The target is a gamma-glutamylcyclotransferase family protein from Hyphomicrobiales.

Target sequence: MHLVFAFGTLKRGFALHDRGLGGARFLGACRIVKRMPMLVAGPWFAPMMLDRPGEGFRVKGELYQVDDARLLVLDRLESVGEPGNFRIVLDVELVGAGELRRAFAFVKAPELAKPAHSGYLEDYQDRRFVPPERR

Starting nanobody, numbered sequentially along the chain: EVQLVESGGGVVQPGGSLRLSCAASGSISRIYAMAWYRQAPGKQRELVALIYSSGSTESADSVKGRFTISRVNAKDTVYLQMNSLRPEDTALYYCYMLILGGPSGNAYWGQGTLVTVSS

Predicted structure:
């Protein structure tokens, strides 16, 4: 079993949640421990967290528990293995008790964040994301 | 309620072959992925092979070249062709499906079918 931090389209109520995390065990709302840049960018208005720790905000999101098969599905949804698309491990802090957990997160290289459609964000709420089937 | 029913397990000699099958029954919406897991006595359950809705597949390194996962399009059935079986492949094999919109979440498990490889 693995922990996954969802900050963008994988969050409940967003475009990729049902495909990626629908029915997975929700563990709680959380924030990353270290600051990270996160913004809406690219031709499809995607939420992108950049691999530049120390900049941006303690991004808000959701923590989920997934099995191995689900993690592979998430890798595919997040284009892991294509240039500039990575799965990393980071620390998150659960809201309330402040429990720290290590979780996977999906980040992008900064060169993919063009054009930018926002500044750095703490909480992704943009709804312009264009899913693959509509491109 | 969705139920997964495995079949095809049994006893086979080293070097032999088995074909596992799994059918989903009940109200099936969209299946995003199908997979086989296995659990040997005293070990953690491990992913053996996965097939995406696109038809692309993944396999554990320990079974690459020997096991092939497949599905029948338009049916809710997944197969595992197991060739060149070894004693270390002895395990309880579980069917797994990711199915959109279930009240229990998306991950569904079969009860398992036993594969024993022994001389």
């Amino acid at each position: 079993m693995h922990l996954v931090f969802a900050f963008g389209t994988l969050k409940r109520g967003f475009a990729l949640h049902d495909r990626g995390l629908g029915g997975a065990r929700f563990l709680g709302a959380c924030r990353i421990v270290k600051r990270m840049p996160m913004l809406v960018a690219g031709p499809w208005f995607a939420p992108m967290m950049l691999d530049r720790p120390g900049e941006g905000f303690r991004v808000k999101g959701e923590l989920y528990q997934v099995d191995d098969a689900r993690l592979l599905v998430l890798d595919r949804l997040e284009s892991v293995g294509e240039p500039g698309n990575f799965r990393i491990v980071l620390d998150v802090e659960l809201v309330g008790a402040g429990e720290l957990r290590r979780a996977f997160a999906f980040v992008k290289a900064p060169e993919l964040a063009k054009p930018a459609h926002s500044g750095y964000l703490e909480d992704y709420q943009d709804r312009r994301f264009v899913p693959p089937e509509r491109r | 309620e969705v139920q997964l029913v495995e079949s095809g397990g049994g006893v086979v000699q080293p070097g032999g072959s088995l074909r596992l099958s799994c059918a989903a029954s009940g109200s099936i919406s969209r299946i995003y992925a199908m997979a086989w897991y296995r659990q040997a006595p005293g070990k953690q359950r491990e992913l053996v092979a996965l097939i995406y809705s696109s038809g692309s597949t993944e396999s554990a390194d320990s079974v690459k070249g020997r096991f092939t996962i497949s599905r029948v399009n338009a049916k809710d059935t997944v197969y595992l062709q197991m060739n060149s079986l070894r004693p270390e492949d002895t395990a309880l094999y579980y069917c797994y499906m990711l199915i959109l919109g279930g009240p229990s979440g998306n991950a569904y498990w079969g009860q398992g079918t036993l594969v024993t490889v022994s001389s």

Every structure and every effect on binding described here is a computational prediction, not a measurement.

## Step 1: All three CDRs

In the model, does A33→N/S54→E/Y96→R/N106→Q in the binder tighten or loosen the complex?

Prediction: It loosens it greatly, and no reliable binding pose emerges. In the starting design, binder S54 hydrogen-bonds to target R76, Y96 to target D67, and N106 to the target backbone at D18 and G22. Disturbing these bonds may explain the drop, but no single change can be blamed.

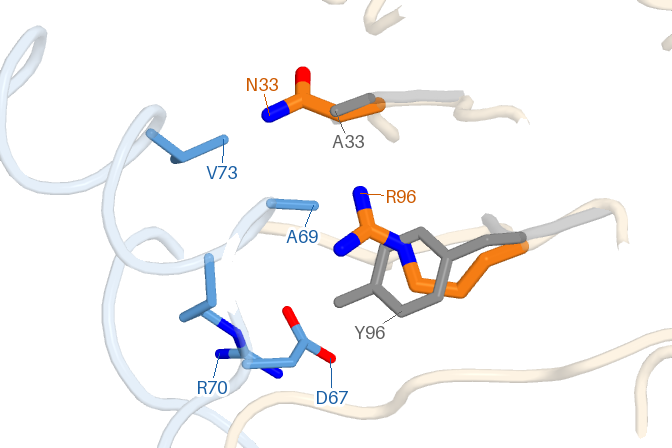
Y96→R and A33→N overlaid on the earlier pose near target D67, A69, R70 and V73, with old side chains gray, new ones orange and target residues blue. In every panel, a dashed line is a polar contact in that particular model; the description keeps to bonds found in a majority of the models.

## Step 2: Position 105

What's the verdict on G105→I?

Prediction: Unfavourable, with weaker binding. Binder G105 only grazes target G23, and the isoleucine variant cannot be placed with confidence. A branched side chain may be hard to fit into this version of CDR3.

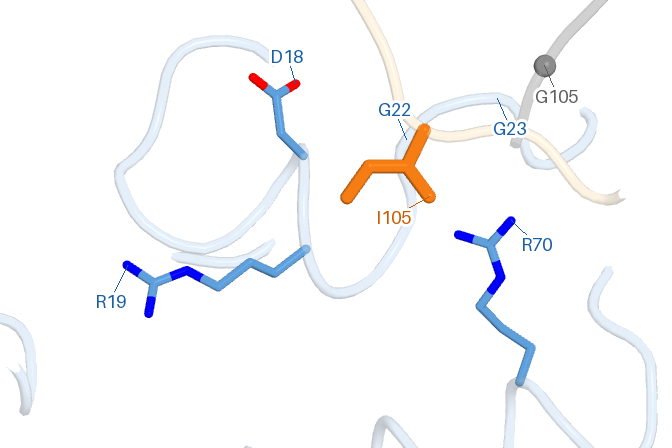
G105→I overlaid on the earlier pose near target D18, G22 and G23.

## Step 3: Position 106

Does N106→G reduce the binder's predicted affinity?

Prediction: Yes, sharply. Glycine lacks the amide with which asparagine can hydrogen-bond to the target backbone at D18 and G22. The pose becomes uncertain, perhaps because nothing replaces that anchor.

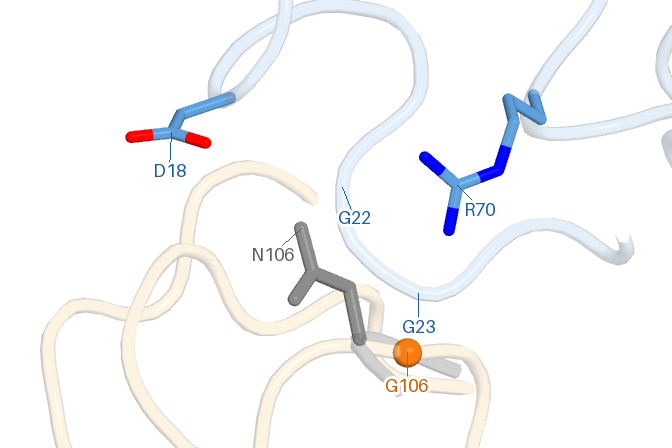
N106→G beside target D18, G22, G23 and R70.

## Step 4: Position 52

Is the Y52→F variant a stronger or weaker binder than the current lead, still the starting design?

Prediction: Much stronger, and it becomes the current lead. Binder F52 gives up tyrosine's hydrogen bond to the backbone of target L72 but still rests against L72, V73 and R76. This largely nonpolar patch of helix may suit a plain ring, since burying a hydroxyl can cost more than its hydrogen bond repays.

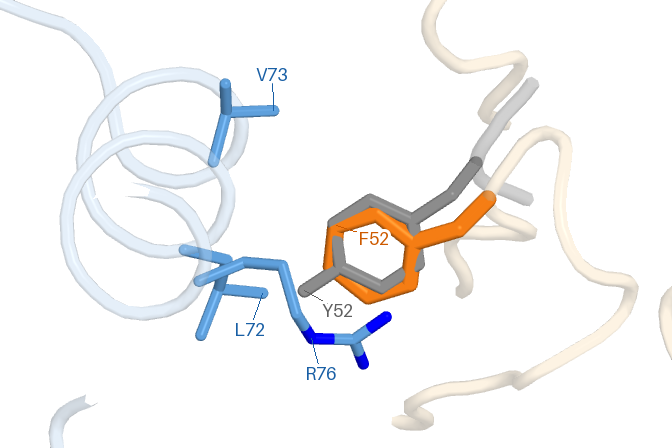
Y52→F beside target L72, V73 and R76.

## Step 5: CDR1 and CDR3

Does A33→P/G101→R/G105→I/N106→G tighten or loosen the modelled complex?

Prediction: It tightens it greatly, and all four changes join F52 in the current lead. Binder P33 presses against target V73, which alanine only brushes, and I105 lies against target D18 and G22. G106 loses the hydrogen bond to target D18, while R101 makes no lasting contact. Elsewhere, binder E58 gains a salt bridge to target R76, and binder L100 leaves target D18.

G105→I and N106→G each hurt alone in the starting design. Glycine at 106 may let I105 take over as the loop's anchor, though no change here can be credited separately.

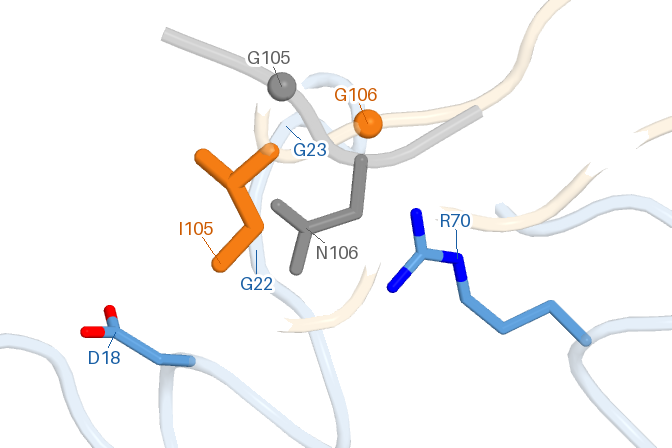
N106→G and G105→I beside target D18, G22, G23 and R70.

## Step 6: CDR2 and CDR3

What's the verdict on L50→Y/F52→L/Y96→R/L100→T?

Prediction: Unfavourable, with far weaker binding and no dependable pose. In the current lead, binder L50 and F52 cover the target helix around L72, Y96 hydrogen-bonds to target D67, and L100 leans on target R19. Arginine at 96 could in principle pair with D67, but it does not rescue this combination.

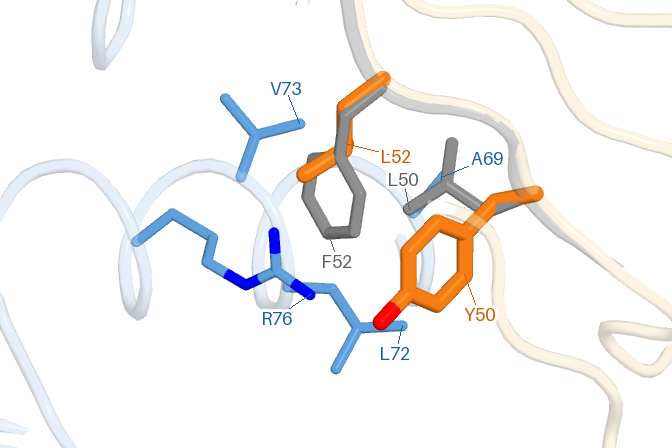
F52→L and L50→Y overlaid on the earlier pose near target A69, L72, V73 and R76.

## Step 7: Positions 50, 52, 56 and 98

Does L50→R/F52→I/S56→Q/L98→Q reduce the computed affinity?

Prediction: Yes, severely, and the binder's placement is unclear. Binder L50 normally contacts target A69 and L72, and L98 contacts target R70 and V73. Polar replacements probably suit this surface poorly, though losing the F52 ring or the S56 hydrogen bond to target R76 could also matter.

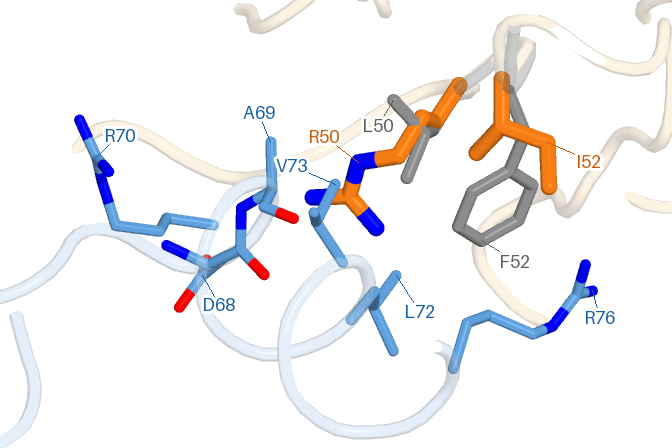
F52→I and L50→R overlaid on the earlier pose near target A69, L72, V73 and R76.

## Step 8: Positions 33, 96, 105 and 106

Is the P33→F/Y96→F/I105→A/G106→K variant a stronger or weaker binder than the current lead?

Prediction: Much weaker, with no trustworthy pose. Binder F96 has no hydroxyl to offer target D67, and A105 has less reach toward target D18 and G22. Extra bulk at 33 and 106 may also crowd the interface.

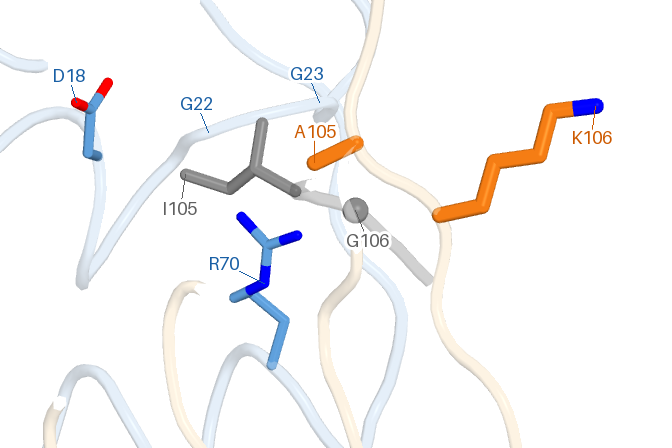
I105→A and G106→K beside target D18, G22, G23 and R70.

## Step 9: Position 98

In the model, does L98→I tighten or loosen the complex?

Prediction: It loosens it greatly. Binder I98 still meets target R70 but loses V73, and binder Y37 no longer packs against target D68. Isoleucine matches leucine in size but branches closer to the backbone, so shape appears to matter here.

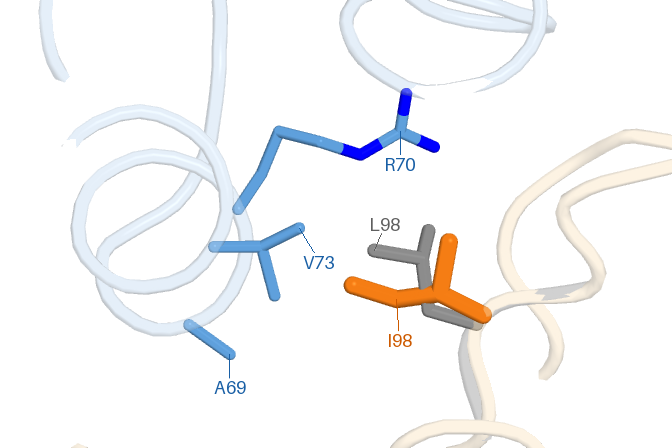
L98→I beside target A69, R70 and V73.

## Step 10: A ring at 98

What's the verdict on L98→F?

Prediction: Unfavourable, with much weaker binding. Leucine's fit against target R70 and V73 gives way to an uncertain pose. The rigid ring may be too large, again suggesting that being hydrophobic is not enough.

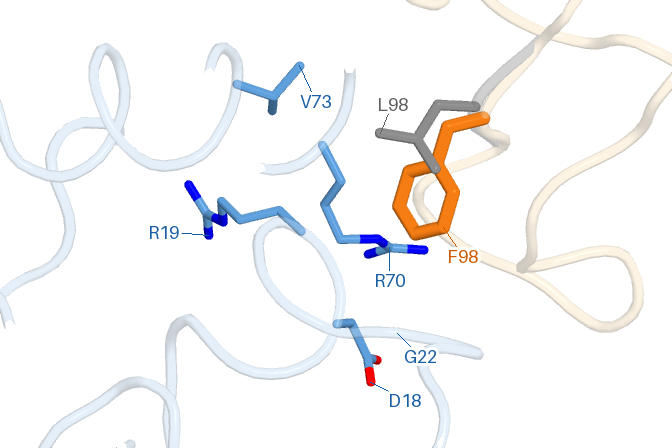
L98→F overlaid on the earlier pose near target R19, R70 and V73.

## Step 11: An amide at 52

Does F52→Q reduce the expected affinity?

Prediction: Yes, by a wide margin, and no convincing pose remains. Flexible, polar glutamine probably cannot replace the flat face that phenylalanine presents to target L72, V73 and R76.

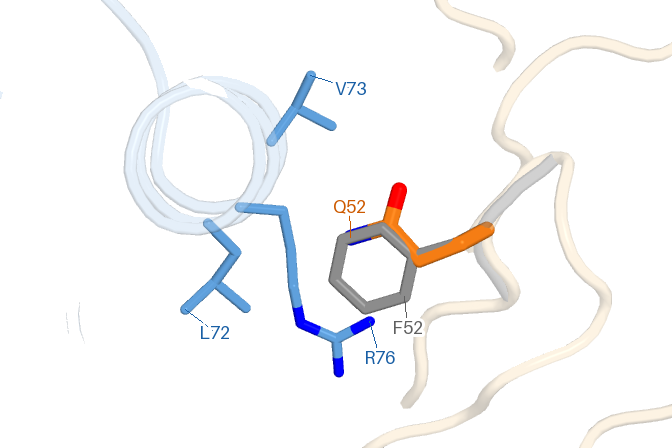
F52→Q overlaid on the earlier pose near target L72, V73 and R76.

## Step 12: Positions 52, 98, 105 and 106

Is the F52→R/L98→I/I105→G/G106→N variant a stronger or weaker binder than the current lead?

Prediction: Far weaker, with its pose in doubt. The variant removes the ring at 52 and the I105 side chain that meets target D18 and G22. It also includes L98→I, which is harmful alone, so several losses may add up.

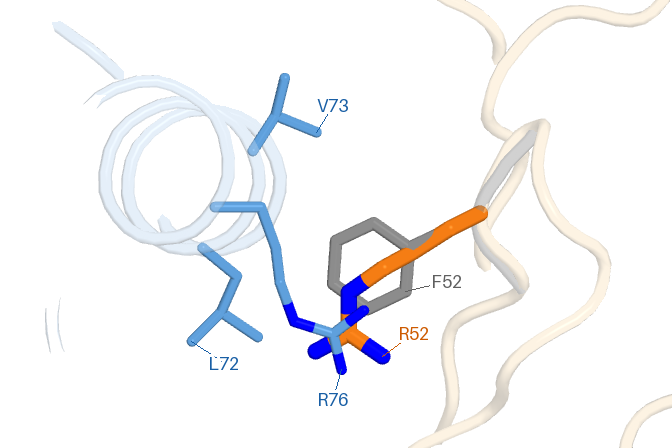
F52→R overlaid on the earlier pose near target L72, V73 and R76.

## Step 13: Positions 52, 58, 100 and 106

Does F52→L/E58→D/L100→I/G106→Y tighten or loosen the modelled complex?

Prediction: It loosens it drastically, leaving no reliable pose. Binder E58 rests on target L72 and pairs with R76, and aspartate keeps the charge but may fall short. The lost ring at 52, altered branching at 100 and bulk at 106 are also possible causes.

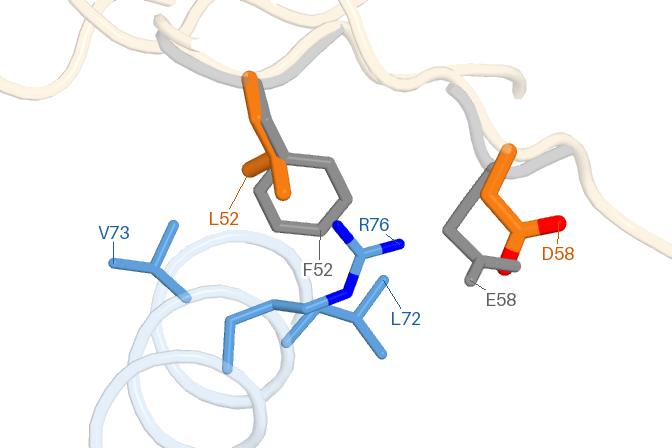
F52→L and E58→D overlaid on the earlier pose near target L72, V73 and R76.

## Step 14: Position 33

What's the verdict on P33→L?

Prediction: Unfavourable, as binding falls steeply and the pose is unresolved. Compact proline sits against target V73 and restrains the binder's backbone. Since alanine also permits a defined pose in earlier designs, leucine may simply be too big.

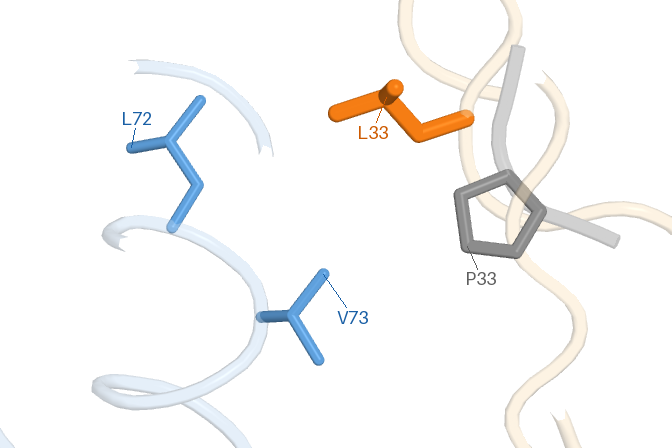
P33→L beside target L72 and V73.

## Step 15: Positions 50, 96, 98 and 100

Does L50→V/Y96→H/L98→M/L100→R reduce the predicted affinity?

Prediction: Yes, heavily, and the binder finds no clear position. The shorter V50 and H96 may not reach target A69 and D67, M98 reshapes a sensitive position, and R100 brings positive charge near target R19. These effects cannot be separated.

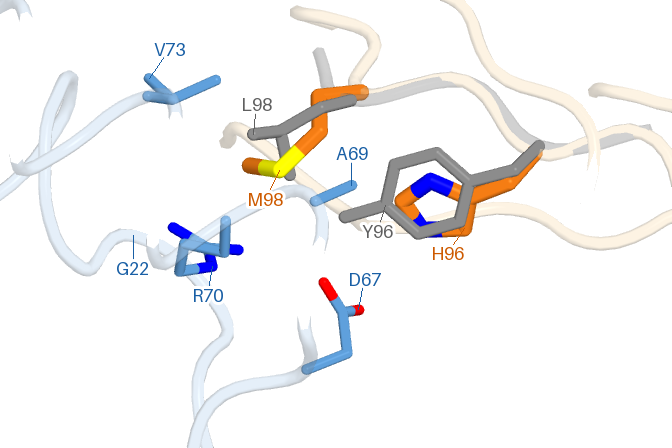
Y96→H and L98→M overlaid on the earlier pose near target D67, A69, R70 and V73.

## Step 16: A charge at 52

Is the F52→R variant a stronger or weaker binder than the current lead?

Prediction: Much weaker, with no well-defined pose. Arginine replaces the ring on target L72 and V73 with a charged side chain that target R76 probably repels.

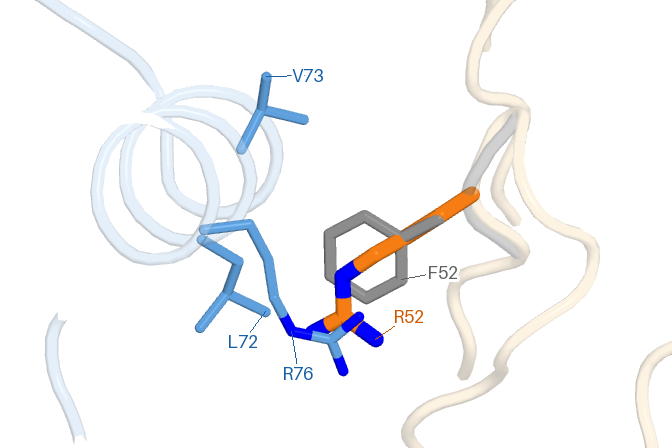
F52→R overlaid on the earlier pose near target L72, V73 and R76.

## What this target wants

The best design overall comes from step 5. It carries A33→P/Y52→F/G101→R/G105→I/N106→G and is predicted to bind far better than the start, with a confidently modelled interface.

Final sequence: EVQLVESGGGVVQPGGSLRLSCAASGSISRIYPMAWYRQAPGKQRELVALIFSSGSTESADSVKGRFTISRVNAKDTVYLQMNSLRPEDTALYYCYMLILRGPSIGAYWGQGTLVTVSS

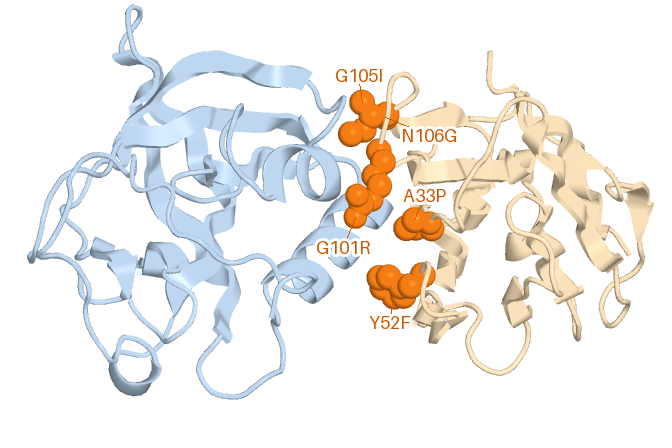
The final complex, with the target pale blue, the binder pale orange and the changed side chains as orange spheres.

The predictions favour closely fitted nonpolar side chains along the target helix from D68 to R76: phenylalanine at binder position 52, leucine at 98 and compact proline at 33, supported by L47 and L50.

Polar contacts flank this core. Binder Y37 and Y96 hydrogen-bond to target D67, and Y37 also reaches the backbone of target D68 and A69. Binder S56 and E58 hold target R76. In CDR3, L100 meets target R19, and I105, accompanied by G106, meets target D18 and G22. These roles rest mainly on modelled contacts and combined changes.

The predictions argue against glutamine or arginine at 52, isoleucine or a ring at 98, and bulk at 33. They also disfavour making either G105→I or N106→G alone in the starting design.